Target, an AraC-type arabinose-binding/dimerisation domain-containing protein from the Microgenomates group: MNTGNIIEEIKKKYPGKTIILDPEEDPTEIICEIDPTADHAERSIALAVVGKSKSHVHKKSTEVYEAIKGQLIVYTNGKKFMLQEGEKMTIKPGEVHYAEGNEAWFLTYSEPGWRLDDHIVNFKAKP

Starting binder, a nanobody numbered sequentially from its first residue: QVQLVESGGGLVQPGRSLRLSCAASGYNSSIKTRAWYRQAPGKQRELVASITSKGYTTYADSVKGRFTISRDNGKNTVYLQMNSLKPEDTAVYYCNVPMGGYWGQGTQVTVSS

Everything said here about binding comes from a structure prediction model; no assay has tested any of it.

## S29->D and P98->L

The first candidate carried S29->D in CDR1 and P98->L in CDR3. Predicted affinity for the target after these mutations was much reduced, so the starting design remained the reference. There, S29 had no steady contact with the target, while P98 sat against target T18 and I20. The model could not place the variant with confidence, so its new contacts are unknown. Leucine lacks proline's rigid ring, which may have let the CDR3 loop shift, though the two mutations were not separated.

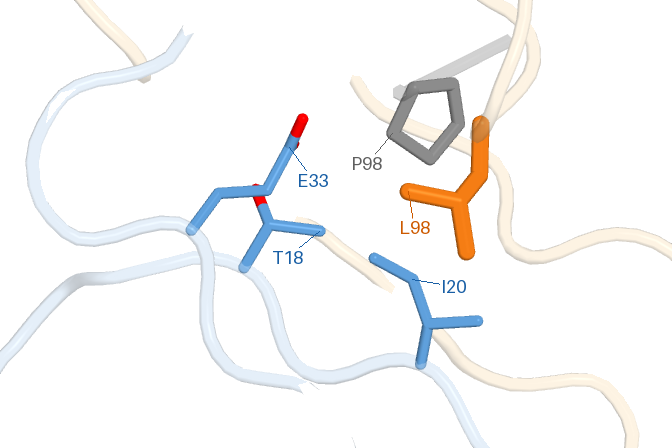
Close-up of P98->L laid onto the earlier design's pose, with the old side chain in gray, the new one in orange and target residues T18, I20 and E33 in blue. Each close-up shows one of several predicted models, with close polar atoms joined by dashes; the description keeps to bonds found in a majority of the models.

## S30->A, T52->F and G100->T

Next came S30->A in CDR1, T52->F in CDR2 and G100->T in CDR3. The status of this triple variant was a large predicted loss of affinity versus the reference, which stayed in place. T52 had packed on target L21, in a strand; S30 and G100 had made only marginal contacts. No reliable placement emerged for the variant. Phenylalanine is much bigger than threonine and may not have fitted against L21, but any of the three could be responsible.

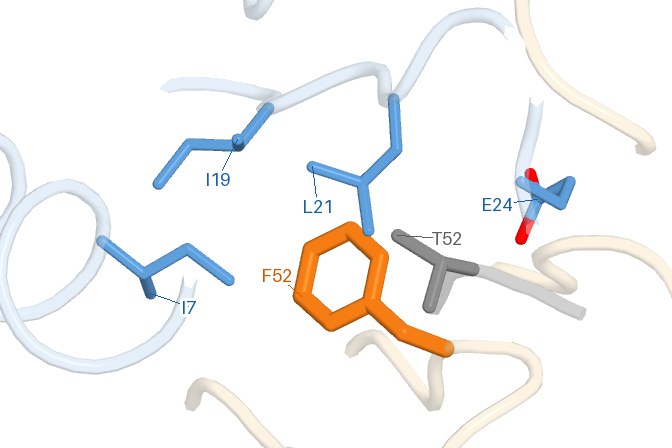
Close-up of T52->F with target residues I7, I19, L21 and E24.

## I31->F and K54->L

This candidate combined I31->F in CDR1 with K54->L in CDR2. The variant's predicted target affinity was higher than the reference's, and both mutations were carried forward. I31 had touched only target I20; F31 reached I20, D22 and W114. K54 had packed on target E25 and formed a salt bridge with it; L54 gave up the salt bridge but packed on L21 as well as E25. The larger aromatic ring at 31 probably helped by covering more of the target, though the pair was tested together.

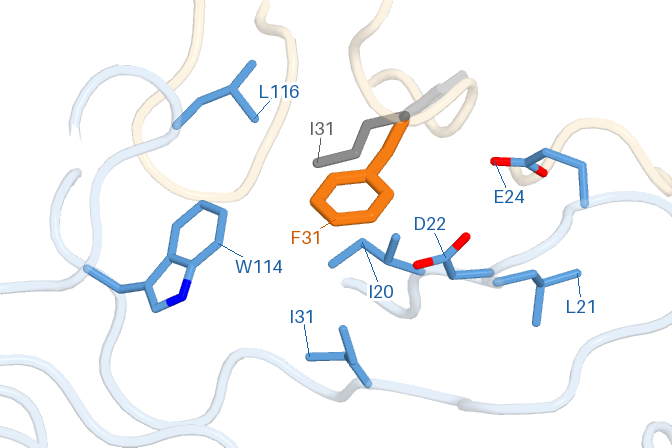
Close-up of I31->F with target residues I20, L21, D22, E24, I31, W114 and L116.

## S30->F, Y59->H and Y102->W

On the new reference, S30->F in CDR1 was joined by Y59->H in CDR2 and Y102->W in CDR3. This binder was predicted to hold the target far more loosely, and the reference was kept. S30 and Y102 had only grazed target L116, and Y59 had only grazed G16. With so little contact to lose and no trustworthy pose for the variant, the interface does not explain the size of the drop.

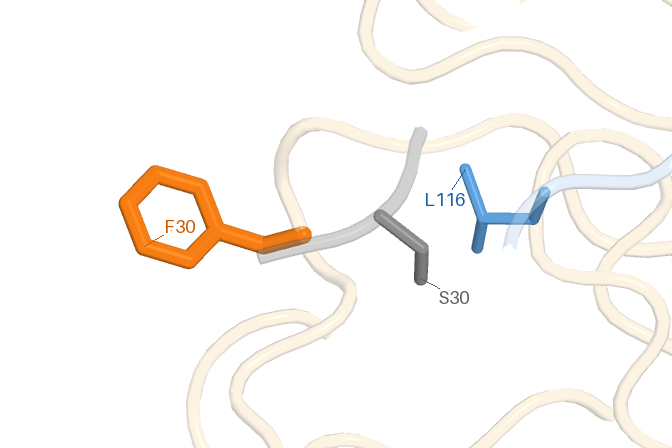
Close-up of S30->F laid onto the earlier design's pose, with target residue L116.

## T33->M and S53->K

T33->M in CDR1 and S53->K in CDR2 were tried together. Against this target, the variant was predicted to be a much worse binder than the reference, which did not change. T33 had used its side chain to hydrogen-bond to the backbone of target I19 while packing on I20. S53 had hydrogen-bonded to target E24. The variant's pose was too uncertain to read. Methionine cannot make threonine's hydrogen bond, a likely part of the loss; a lysine facing acidic E24 evidently did not rescue the pair.

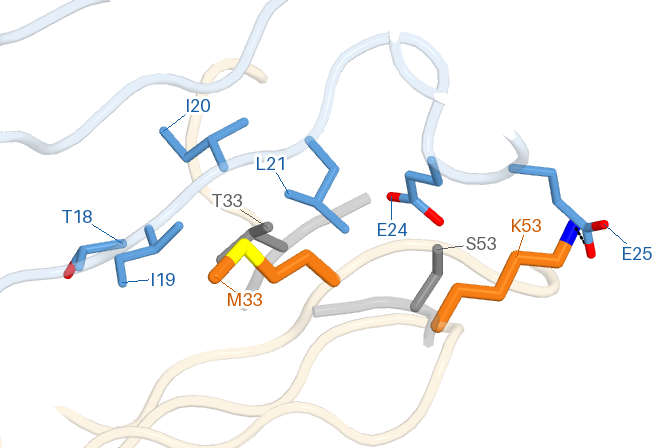
Close-up of T33->M and S53->K with target residues T18, I19, I20, L21, E24 and E25.

## T33->R, L54->I and Y59->F

Here T33->R in CDR1 accompanied L54->I and Y59->F in CDR2. Predicted affinity for the target fell sharply after these mutations, and the reference stood. T33 still held the I19 backbone and packed on I20, L54 lay against target L21 and E25, and Y59 made only a glancing contact with G16. The model gave no dependable pose. Arginine is far larger than threonine and charged, so it may have been hard to fit beside I20, but the triple does not isolate it.

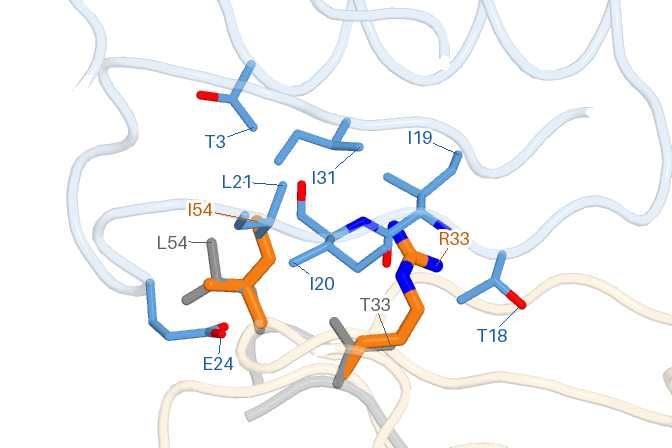
Close-up of T33->R and L54->I laid onto the earlier design's pose, with target residues T3, T18, I19, I20, L21, E24 and I31.

## F31->I and T58->N

This candidate returned position 31 to isoleucine and added T58->N in CDR2. Its status was a large predicted drop in affinity versus the reference, so F31 and T58 stayed. I31 kept I20 but lost target D22 and W114. N58 retained the side-chain hydrogen bond to the backbone of K17 and the packing on G16 and K17, but no longer packed on I19. S30 gained hydrogen bonds to target D22 and K54, which did not compensate. Losing the aromatic ring's wider contact is a plausible cause, with T58->N possibly contributing.

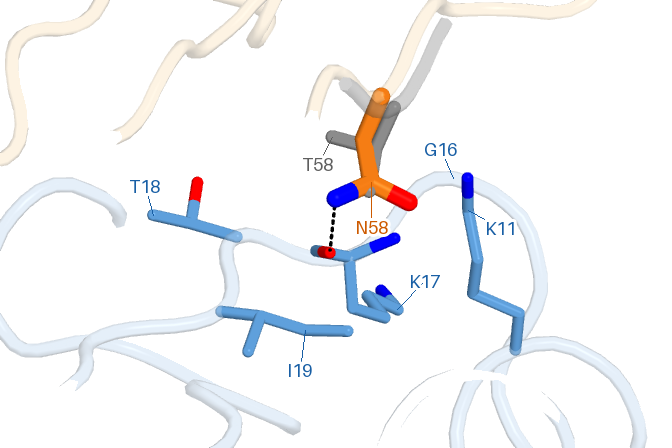
Close-up of T58->N with target residues K11, G16, K17, T18 and I19.

## T33->Y and G100->V

T33->Y in CDR1 was paired with G100->V in CDR3. The variant's predicted target affinity was far lower than the reference's, and neither mutation was kept. T33 had its hydrogen bond to the I19 backbone and its packing on I20, while G100 lightly touched target E33, W114, R115 and L116. The variant could not be positioned reliably. Both replacements are bulkier than the originals, so crowding is a reasonable suspicion.

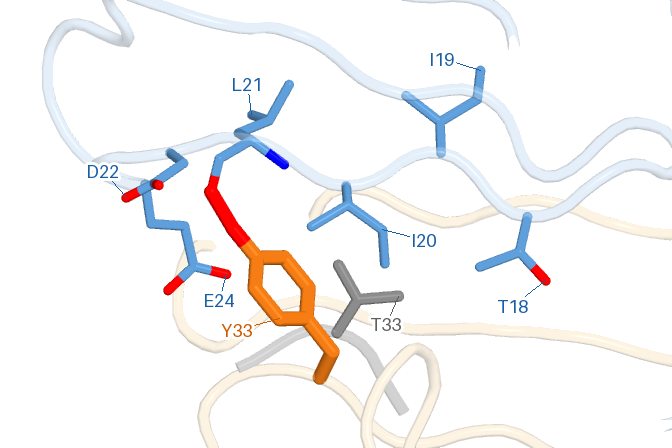
Close-up of T33->Y with target residues T18, I19, I20, L21, D22 and E24.

## S30->D, S53->N and Y59->F

S30->D in CDR1 came with S53->N and Y59->F in CDR2. The binder was predicted to hold the target more tightly than the reference, and all three mutations were carried forward. D30 now packed on target L116, which S30 had only grazed. N53 still packed on E24 but lost the serine's hydrogen bond to it. F59 met G16 as marginally as Y59 had. T52 gained packing on target I19, while L47 lost T18. These mixed changes do not clearly explain the gain.

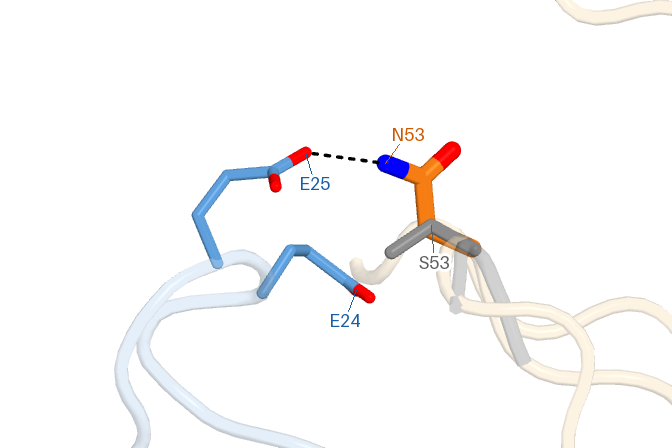
Close-up of S53->N with target residues E24 and E25.

## L54->V and T57->D

Both mutations lay in CDR2: L54->V and T57->D. Against the target, this variant was predicted to be a better binder than the reference, and it became the new one. V54 exchanged contacts with target L21 and E25 for packing on E24 and a hydrogen bond to it from V54's own backbone. D57 kept the backbone hydrogen bond to K11, in a target helix. Elsewhere, D30 formed a salt bridge with target K54 despite lying close to like-charged D22, and Y27 packed on L116. F31 lost W114. An acidic side chain near basic K11 may have helped, though L54->V is not separated from it.

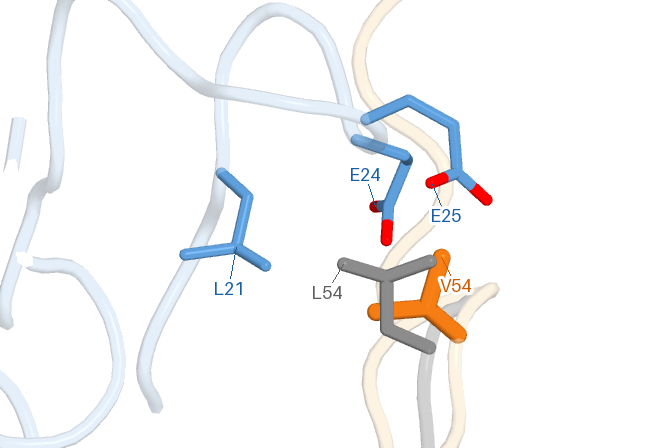
Close-up of L54->V with target residues L21, E24 and E25.

## T58->L and F59->T

T58->L and F59->T changed neighbouring CDR2 positions. Predicted affinity for the target after the pair was greatly reduced, so the reference remained. T58 had packed on target G16, K17 and I19, with its side chain hydrogen-bonded to the K17 backbone; F59 had barely met G16. No confident placement was found for the variant. Leucine cannot make T58's hydrogen bond, which probably counted against it.

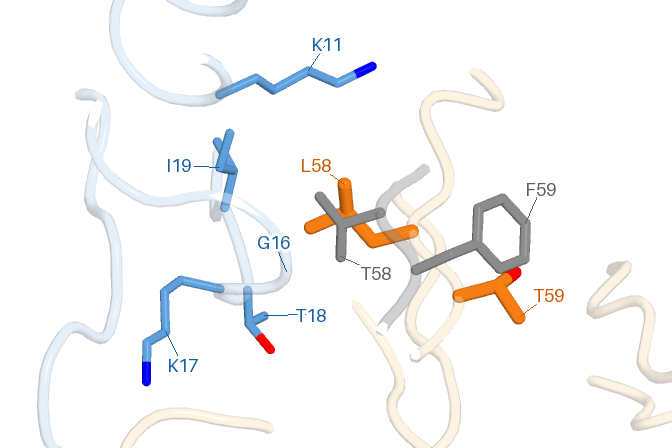
Close-up of T58->L and F59->T with target residues K11, G16, K17, T18 and I19.

## N53->S and V54->K

This candidate put the starting residues back at two CDR2 positions, through N53->S and V54->K. Its status was a predicted loss of affinity versus the reference, which was retained. S53 kept its backbone hydrogen bond to target E24 and added another hydrogen bond to it. K54 packed on L21 and formed a salt bridge with E25, but lost V54's contacts with E24. Y27 also lost L116. The added polar contacts were evidently not enough, and the contacts do not show why.

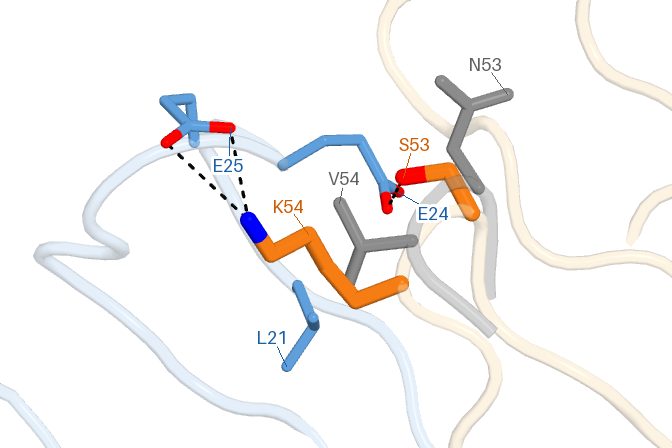
Close-up of V54->K and N53->S with target residues L21, E24 and E25.

## F31->I and P98->K

F31->I in CDR1 was combined with P98->K in CDR3. The variant's predicted target affinity was far lower than the reference's, so F31 and P98 were kept. F31 had packed on target I20, D22, L116 and H119; I31 made no steady contact. K98 packed on T18 and I20 and gained a salt bridge with E33, and K32 gained one with D22, but D30 lost its salt bridge with target K54. Loss of the aromatic contacts probably outweighed the new charge pairs.

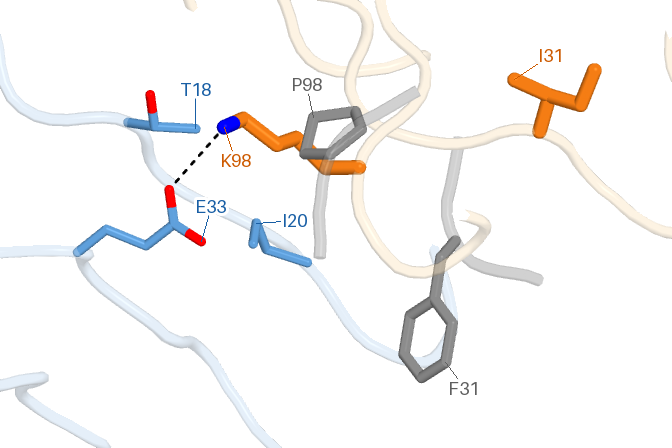
Close-up of P98->K and F31->I, with the old binder laid onto the new pose and target residues T18, I20 and E33.

## A35->Q and M99->L

A35->Q in CDR1 was tested with M99->L in CDR3. This binder was predicted to hold the target much more loosely than the reference, which stayed unchanged. Q35 gained a hydrogen bond to target T18. L99 kept both of M99's backbone hydrogen bonds, to E33 and L116, and its packing on I20, E33 and W114, but lost I31. Y27 also lost L116. So large a drop is not explained by these modest changes.

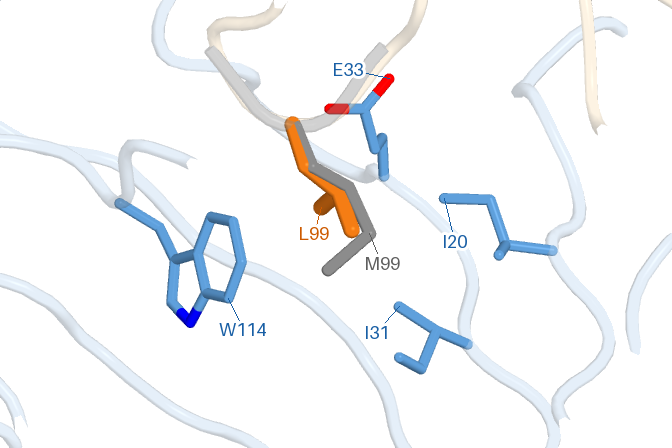
Close-up of M99->L with target residues I20, I31, E33 and W114.

## V97->Q and G100->M

Two CDR3 mutations, V97->Q and G100->M, were made together. For this target, the variant was predicted to be a worse binder than the reference, and neither mutation was adopted. V97's slight contact with target L116 disappeared, while M100 packed on L116. Y27 and F31 both lost that same leucine, and F31 also lost H119. The bulkier M100 may have displaced the aromatic residues.

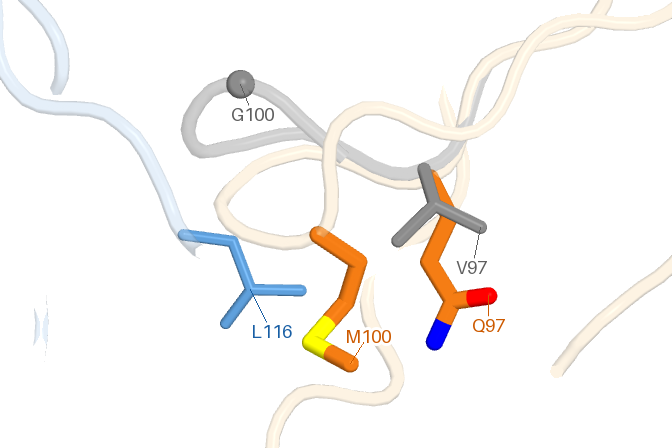
Close-up of G100->M and V97->Q, with the old binder laid onto the new pose and target residue L116.

## D57->T and M99->V

D57->T in CDR2 was joined by M99->V in CDR3. Predicted affinity for the target after these mutations was much reduced, and the reference held. T57 kept the backbone hydrogen bond to K11 but not the acidic side chain. V99 packed on target I20 and L116, but lost I31, E33 and W114 along with M99's two backbone hydrogen bonds. Valine's shorter side chain probably could not fill the space methionine had occupied, though D57->T may also have contributed.

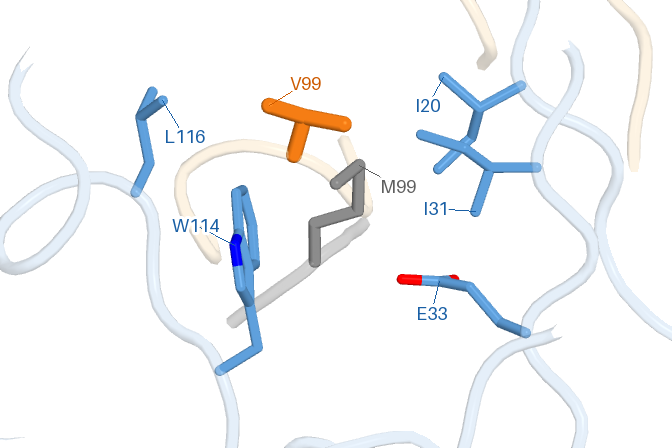
Close-up of M99->V with target residues I20, I31, E33, W114 and L116.

## S50->D, D57->W and V97->T

The last candidate carried S50->D and D57->W in CDR2 and V97->T in CDR3. Its status was a large predicted loss of affinity versus the reference. S50 had packed on target T18, D57 had held K11 through its backbone, and V97 had only brushed L116. The variant's pose was not trustworthy. D57->W removes a negative charge near K11, a possible contributor among three untested individually.

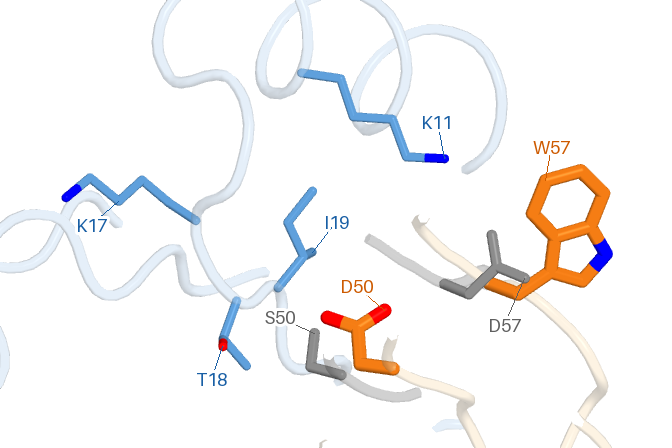
Close-up of S50->D and D57->W with target residues K11, K17, T18 and I19.

The best design was therefore the one that introduced V54 and D57. It differs from the start by S30->D, I31->F, S53->N, K54->V, T57->D and Y59->F, and its predicted affinity is far higher.

Final binder: QVQLVESGGGLVQPGRSLRLSCAASGYNSDFKTRAWYRQAPGKQRELVASITNVGYDTFADSVKGRFTISRDNGKNTVYLQMNSLKPEDTAVYYCNVPMGGYWGQGTQVTVSS

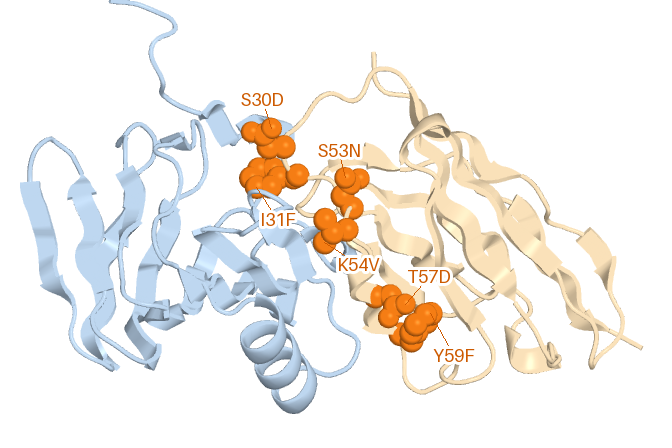
The whole final complex, with the target in pale blue, the binder in pale orange and the side chains that differ from the start as orange spheres.

## What this target wants from a binder

The predictions favor a binder that lies along the target's I19 to D22 strand and reaches the neighbouring loops and L116. At position 31 they favor a large aromatic: phenylalanine arrived with a gain, and both returns to isoleucine came with large losses, always alongside another mutation. Position 33 favors a small side chain that can hydrogen-bond to the I19 backbone; methionine, arginine and tyrosine all appeared in much weaker candidates. T58 appears to suit its place by combining a hydrogen bond to the K17 backbone with packing on I19.

In CDR3, M99 seems to need its full length and flexibility, since leucine and valine both accompanied large losses. P98 and G100 are also best left alone: no replacement at either came with a gain, and larger side chains at 100 risk crowding.

The acidic target residues E24 and E25 might seem to invite lysine, yet lysine at 53 or 54 did not pay off in the later candidates. Asparagine at 53 and valine at 54 are favored, with their partners' effects unresolved. Acidic residues look useful at 30, near target K54, and at 57, near K11, again only as parts of combinations. Above all, a new hydrogen bond or salt bridge was no guarantee of a better prediction when established packing was lost.